# Mutations in a minibinder against an Actinomycetes polyketide cyclase

The target is a polyketide cyclase from Actinomycetes.

Target sequence: MSDQITVTRTVPASPAQLFALLSTPTRHQEIDSADMLRGVEGATEIGGVGDEFVMNMHNGDLGDYQMRNTVTSFDPDRVIGWAPSMHPIDAKKDTIGDVRAEGHTYTWHLEPEGDGTKVTQVYDWSGVQDQGFRGFFPMLTEDQLADSIEKAGRAASS

Starting binder sequence: MIMSKEEVLESIELQRDFVKRFKDPKIKDKFLKFLSVFEKYVKENGDSYSTEDISKFIDDYDKKYGSNIRKLMWMFMGYQ

Backbone model:
């Protein structure tokens, strides 16, 4: 079984427009299908690999929590990606115990295509070390990943 | 993506191992109930399942029981 899913779609937004949206975490709520994002802590612009941005999250059963996103790929107008984890990793220890829900990545590849972009999203869980957590992959579908690309295309070109 | 019945059942056992480590009995029991129903579905309904088949089962379960299993699963995934 593969440790990743890739999805490719063409959108009318340019690579620069898409990269601007994706590198600006305060804009990520514009593409939030699940209504889970509640705003970013600290710096609002991603500048390179190793940068972190902390997103305030809400879930009806866990309440408020924070996800740390560590930038794993960054090539202006071409590639951007991040690895999410709980912030801090043990923040919900009293609820979810000692589980390690980390090691997976989301990476956006942006290739010029006419006046728009051929977007490939790579959803990769090869780095997940907690074997129980690996059982949750692939929880996202190809259609859900494609929907994220389409929303980003609309948000970036508006 | 297409998974065999055996692959999905293996994934359910891994998910069960993960969920059994939870401390909050309300959330743990909610997930374990879901996994029990999902396991029965997988054993009884086919030899293989697409990611879309599994996604539909989760949505149908949430509608039937008024639950939020999908959002609970997504809280570990982050967003893309």
């Amino acid at each position: 079984m593969s440790d990743q899913i890739t999805v490719t779609r063409t959108v009318p937004a340019s690579p620069a427009q898409l990269f601007a949206l994706l590198s600006t975490p305060t804009r990520h709520q514009e593409i939030d299908s699940a209504d889970m994002l509640r705003g970013v802590e600290g710096a609002t612009e991603i500048g390179g690999v190793g940068d972190e941005f902390v997103m305030n999250m809400h879930n009806g059963d866990l309440g408020d929590y924070q996800m740390r996103n560590t930038v794993t790929s960054f090539d202006p107008d071409r590639v951007i990606g991040w690895a999410p984890s709980m912030h801090p990793i043990d923040a919900k220890k009293d609820t979810i115990g000692d589980v390690r829900a980390e090691g997976h990545t989301y990476t956006w590849h942006l290739e010029p295509e006419g006046d728009g972009t051929k977007v490939t999203q790579v959803y990769d869980w090869s780095g997940v070390q907690d074997q129980g957590f690996r059982g949750f992959f692939p929880m996202l579908t190809e259609d859900q990943l494609a929907d994220s690309i389409e929303k980003a295309g609309r948000a970036a070109s508006s | 993506m297409i998974m065999s019945k055996e692959e999905v059942l293996e994934s359910i056992e891994l998910q069960r191992d993960f969920v059994k480590r939870f401390k909050d009995p309300k959330i743990k029991d909610k997930f374990l109930k879901f996994l029990s129903v999902f396991e029965k579905y997988v054993k009884e309904n086919g030899d293989s399942y697409s990611t879309e088949d599994i996604s539909k089962f989760i949505d149908d379960y949430d509608k039937k029981y008024g639950s939020n299993i999908r959002k609970l699963m997504w809280m570990f995934m982050g967003y893309q």

All structures and binding effects described here come from computational predictions of the complex, not from measurements.

## E to M at position 7

This mutation in the binder's first helix is predicted to be neutral. Glutamate and methionine both rest against target M1, suggesting that the charge matters little. The starting design remains the current lead, from which each design is made until a better one replaces it.

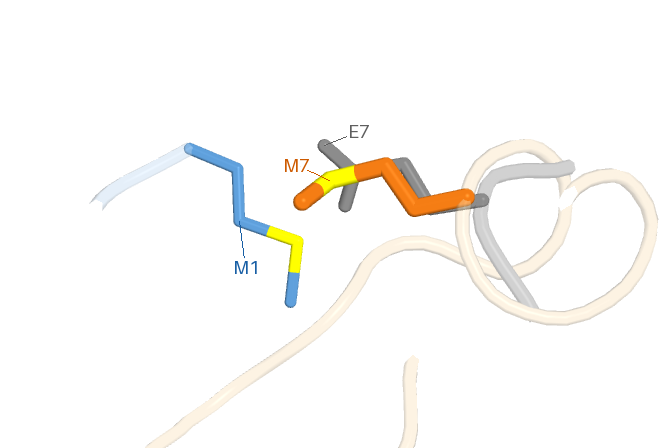
E to M at position 7 beside target M1, with the old side chain gray, the new one orange and the target blue. These views use one predicted model apiece and draw its polar contacts as dashes; a bond that most other predictions lack is treated as absent in the text.

## Q to L at position 15 and K to D at position 30

Together, these mutations are predicted to be deleterious. Binder L15 still touches target G135 and F136 but cannot form glutamine's hydrogen bond to the G135 backbone. In the second helix, aspartate removes a salt bridge with target D61 and gives position 30 the same charge as its former partner. Either loss could be responsible.

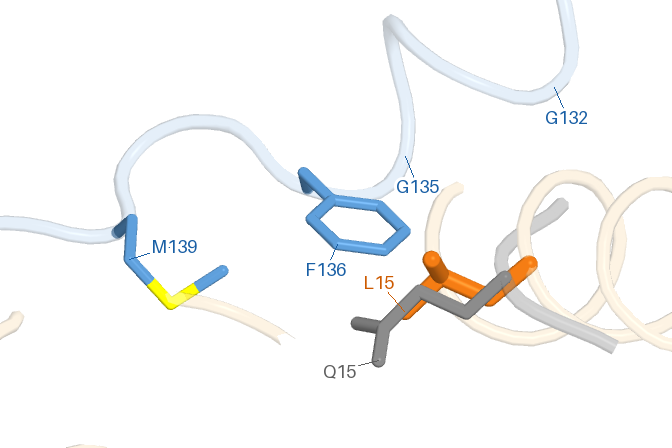
Q to L at position 15, with target G132, G135, F136 and M139.

## Q to H at position 15 and Y to E at position 79

The predicted effect is strongly deleterious. Binder H15 preserves glutamine's contacts, which directs suspicion to the C-terminal loop. There E79 keeps tyrosine's hydrogen bond to target H28 but places a carboxylate among target L37, F53 and W82. Burying charge in this hydrophobic pocket is probably costly, although the pair does not isolate that effect.

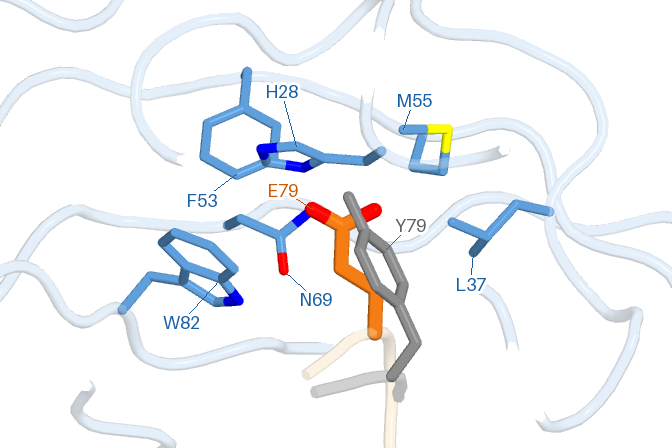
Y to E at position 79, with target H28, L37, F53 and W82.

## F to Y at position 22

Adding a hydroxyl to this loop residue is predicted to be neutral. Either ring lies against target I96 and V99, and the hydroxyl gains no hydrogen bond to the target.

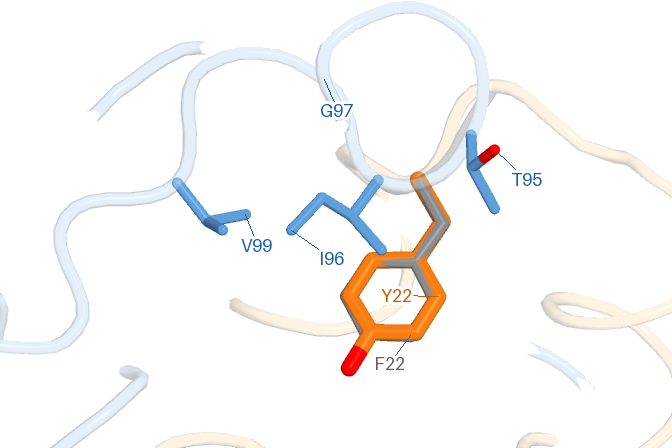
F to Y at position 22, with target I96 and V99.

## R to G at position 21 and D to S at position 24

This pair is predicted to be neutral. Glycine gives up the first helix's salt bridge with target D130, which therefore appears dispensable. Binder S24 retains the hydrogen bond to target T95, a link between backbones that needs no particular side chain.

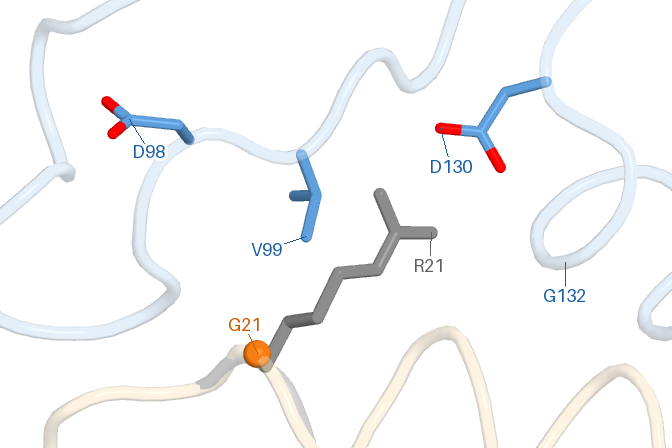
R to G at position 21, with target V99 and D130.

## M to G at position 77 and Q to H at position 80

These C-terminal loop mutations are predicted to be deleterious. Glycine loses methionine's hydrophobic contacts with target F133, F136, F137 and M139. Binder H80 leaves glutamine's site by target Y106, Q121, L145 and S148 for the pocket around target H28. Lost packing and rearrangement may both contribute.

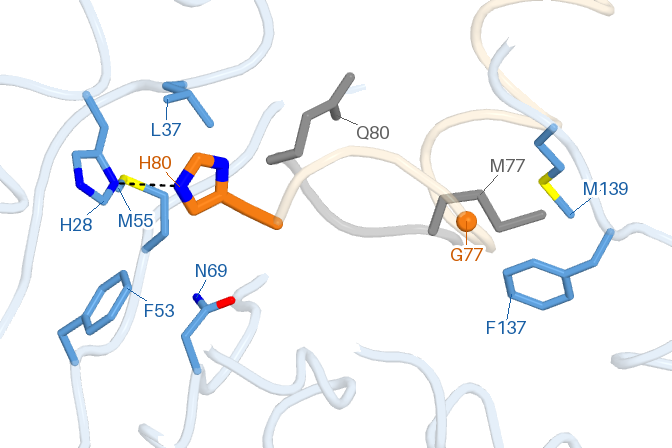
M to G at position 77 and Q to H at position 80, with the old binder overlaid on the new pose near target H28, F53, F137 and M139.

## L to R at position 72 and W to V at position 74

In the fourth helix, this combination is predicted to be strongly deleterious. Binder R72 gains a salt bridge with target D61, but the small V74 touches only target M36, whereas tryptophan reaches A34, L140 and Q144. Binder Y79 also loses its hydrogen bond to target H28. The cost cannot be assigned to either mutation alone.

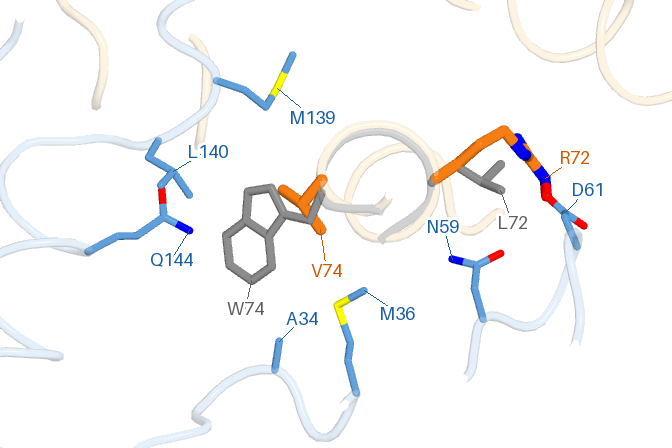
L to R at position 72 and W to V at position 74, with target A34, M36, D61 and L140.

## M to I at position 3

A neutral effect is predicted for this strand mutation. Isoleucine loses contact with target M1 but stays against target P138, so a shorter, branched hydrophobic residue seems sufficient.

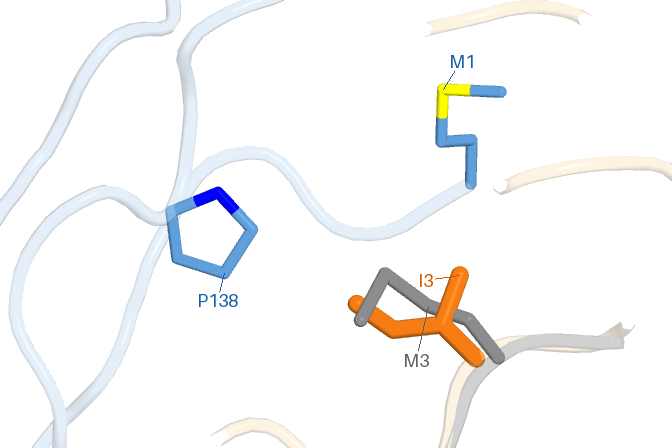
M to I at position 3, with target M1 and P138.

## T to K at position 51

Lysine at this third-helix site is predicted to be strongly deleterious. Threonine fits against target P138 and T141 and hydrogen-bonds to E142, whereas lysine engages only E142, forming a salt bridge. Binder M1 also loses contacts with target W125 and E142. The longer side chain may disturb the binder's N-terminus, outweighing the charge pairing.

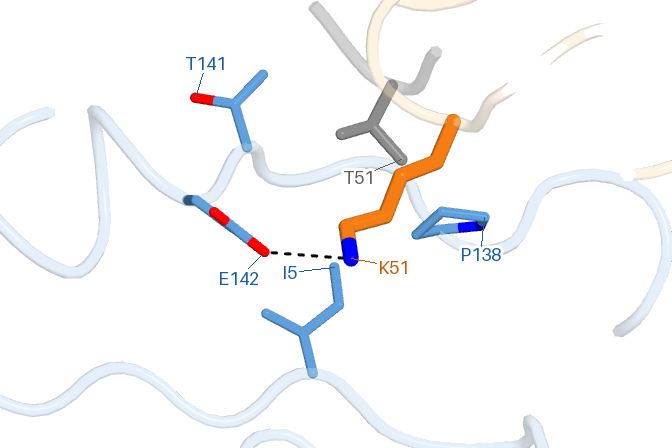
T to K at position 51, with target I5, P138, T141 and E142.

## M to Q at position 73

This fourth-helix mutation is predicted to be neutral. Glutamine, polar but similar in length, maintains methionine's contacts with target F136 and M139, suggesting that reach matters more here than hydrophobicity.

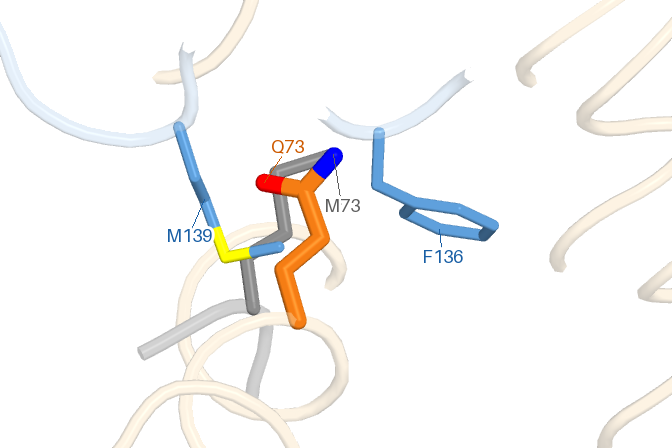
M to Q at position 73, with target F136 and M139.

## Q to V at position 15 and I to M at position 27

The prediction for this design is neutral. Binder V15 keeps its packing but loses the hydrogen bond to target G135, while M27 in the second helix touches target T95 as well as D61. That bond thus seems expendable, making the charge reversal at position 30 the likelier cause of the earlier decline.

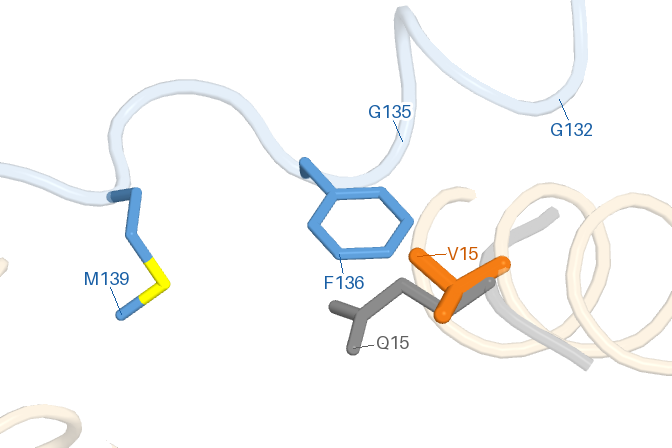
Q to V at position 15, with target G135 and F136.

## E to D at position 7

Shortening this acidic side chain is predicted to be neutral. Aspartate meets target M1 just as glutamate and methionine do, consistent with a permissive position.

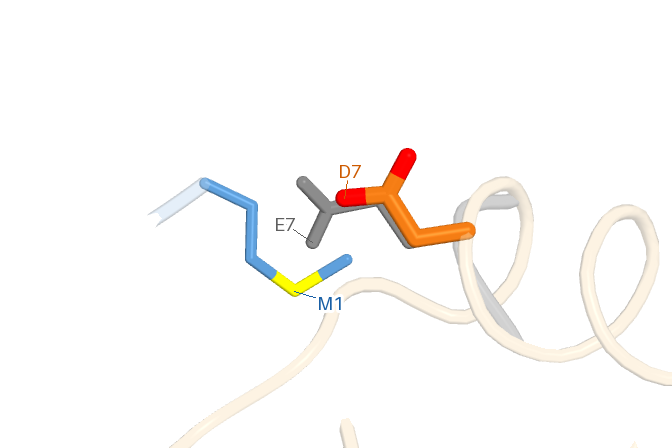
E to D at position 7, with target M1.

## F to L at position 31

This second-helix mutation is predicted to be beneficial, and the design becomes the current lead. Phenylalanine only grazes target F136, and leucine has no persistent target contact, so direct interactions do not explain the gain. The effect may be indirect, since binder W74 now reaches target M139 and binder F76 reaches target M86.

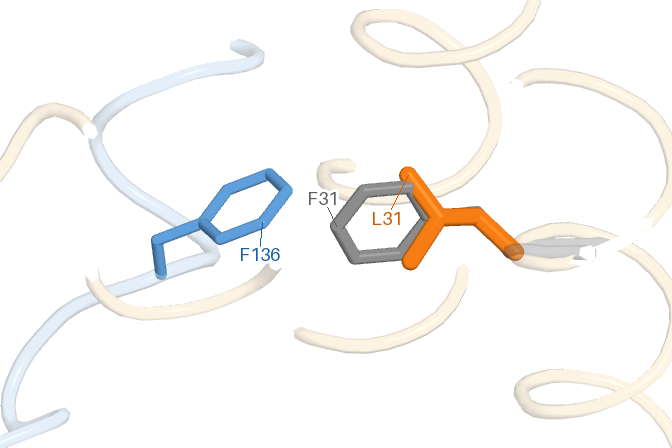
F to L at position 31, with target F136.

## S to N at position 11 and Y to H at position 79

Added to L31, these mutations are predicted to be beneficial, and both pass into the current lead. In the first helix, N11 stays against target G135 and adds a hydrogen bond to the target F137 backbone, plausibly through its longer reach. Binder H79 retains hydrogen bonds to target H28 and W82 while trading packing against W82 for F53. A compact ring that can remain uncharged may suit this pocket, but either mutation could supply the gain.

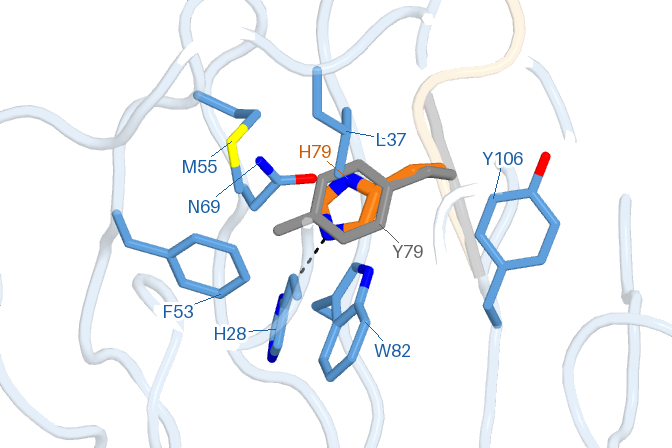
Y to H at position 79, with target H28, L37, F53, M55 and W82.

## N to S at position 68 and M to A at position 75

These mutations are predicted to be neutral and are not kept. Binder S68, in a loop, turns a glancing contact with target D61 into a hydrogen bond. In the fourth helix, A75 exchanges packing against target L62 and Y65 for N59, keeping its backbone bond to Y65. The changes may be individually small or may offset each other.

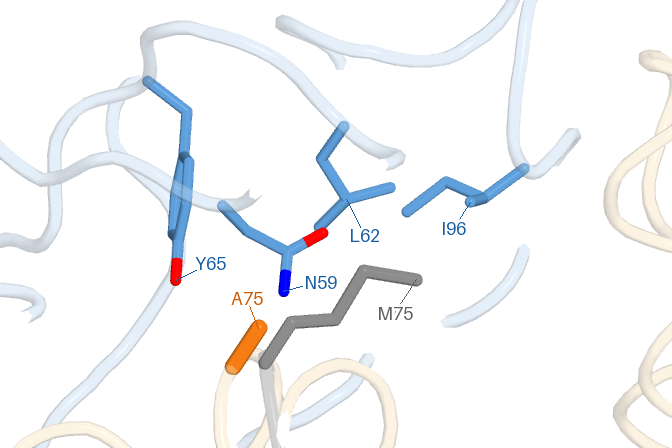
M to A at position 75, with target N59, L62 and Y65.

## F to L at position 76 and H to Y at position 79

A deleterious effect is predicted for this loop pair. Binder L76 remains against target A101 and F133 but loses M86, while the restored Y79 keeps its hydrogen bonds but lacks histidine's contact with target F53. Poorer packing at either site could account for the result.

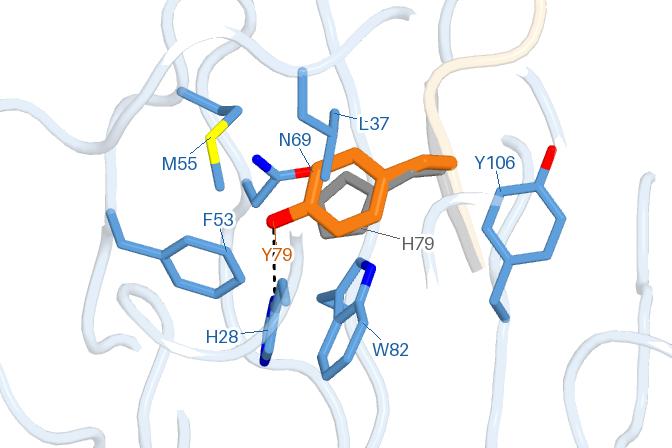
H to Y at position 79, with target H28, L37, F53 and M55.

## L to I at position 14 and F to L at position 76

This pairing is predicted to be strongly deleterious. In the first helix, leucine lies against target G132 and G135, whereas the β-branched isoleucine only skims them, and binder N11 loses its bond to target F137. Binder L76 again loses target M86, though it gains I96. Both designs containing L76 fare worse, hinting that phenylalanine fits better, but neither isolates it.

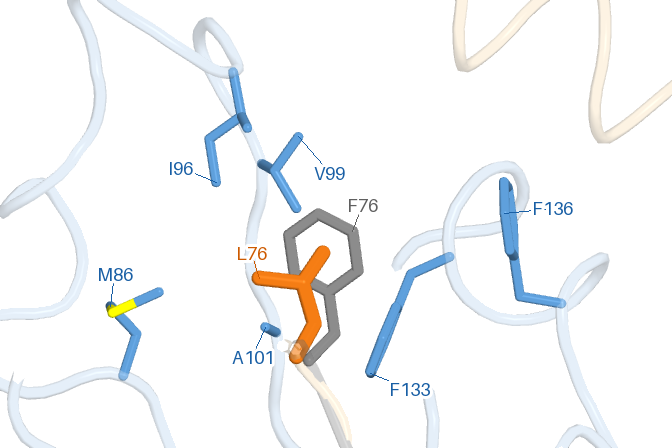
F to L at position 76, with target M86, I96, A101 and F133.

## K to H at position 71 and W to V at position 74

These fourth-helix mutations are predicted to be neutral, leaving the current lead unchanged. Binder H71 preserves the backbone hydrogen bond to target N59. Binder V74 retains target M139 but loses A34, L140 and Q144. Tryptophan thus appears dispensable here, and the earlier decline with valine may reflect R72, the combination or the different lead.

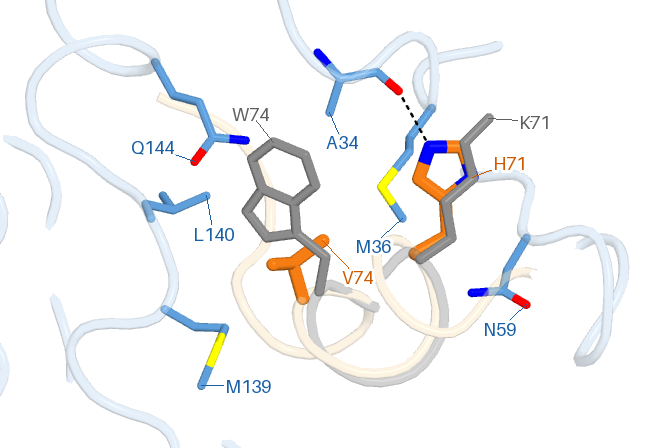
K to H at position 71 and W to V at position 74, with target A34, N59, M139 and L140.

## M to G at position 77

On its own, this mutation is predicted to be strongly deleterious. The backbone hydrogen bonds to target H104 and Y106 survive, but packing against target F133, F137 and M139 disappears. The methionine side chain probably anchors the loop in this hydrophobic cluster, and glycine's flexibility may add to the cost.

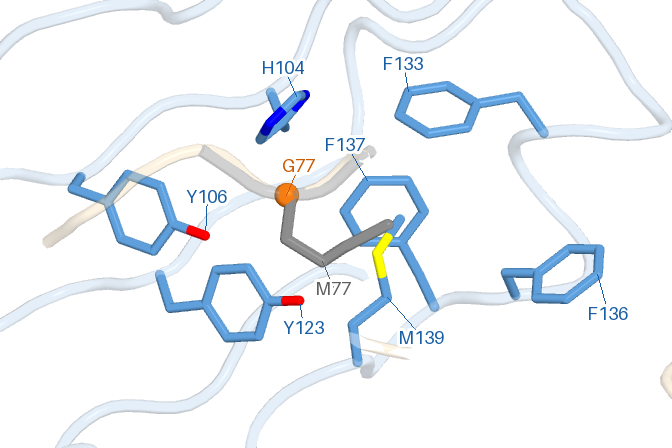
M to G at position 77, with target H104, Y106, F133, F137 and M139.

## The best design and what the predictions favor

The best design carries F to L at position 31, S to N at position 11 and Y to H at position 79. It is predicted to be far better than the starting design, and its interface is modelled with confidence.

Final binder sequence: MIMSKEEVLENIELQRDFVKRFKDPKIKDKLLKFLSVFEKYVKENGDSYSTEDISKFIDDYDKKYGSNIRKLMWMFMGHQ

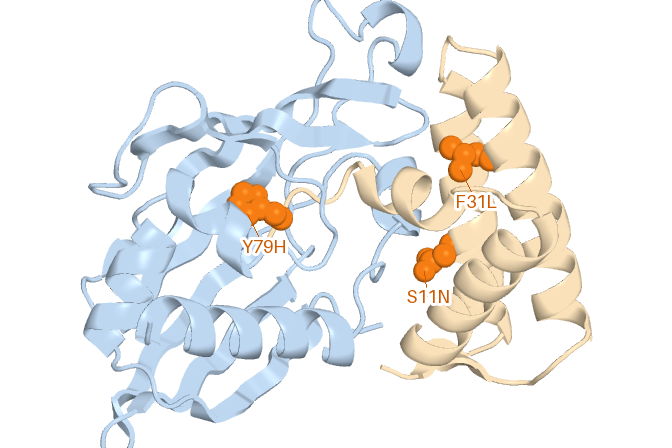
The final complex, with the target pale blue, the binder pale orange and side chains that differ from the start as orange spheres.

The predictions favor a binder whose C-terminal loop fills the target's hydrophobic pockets. The clearest case is a substantial nonpolar side chain, methionine, at binder position 77. Paired mutations also support phenylalanine at 76 and a hydrogen-bonding ring such as histidine at 79, facing target H28. Along target G132 to F137, the favored binder residues are asparagine at 11 and leucine at 14, again on paired evidence. Single mutations favor the small, polar threonine over lysine at binder position 51, and leucine over phenylalanine at 31.

In the binder, the predictions argue against glycine at 77 and lysine at 51, and less directly against acidic residues at 30 and 79 and arginine at 72. Positions 3, 7, 21, 22, 24 and 73 tolerate the replacements tried. Both designs whose mutated residue gains a salt bridge fare much worse, so added charge pairing appears to be no substitute for close packing against this target.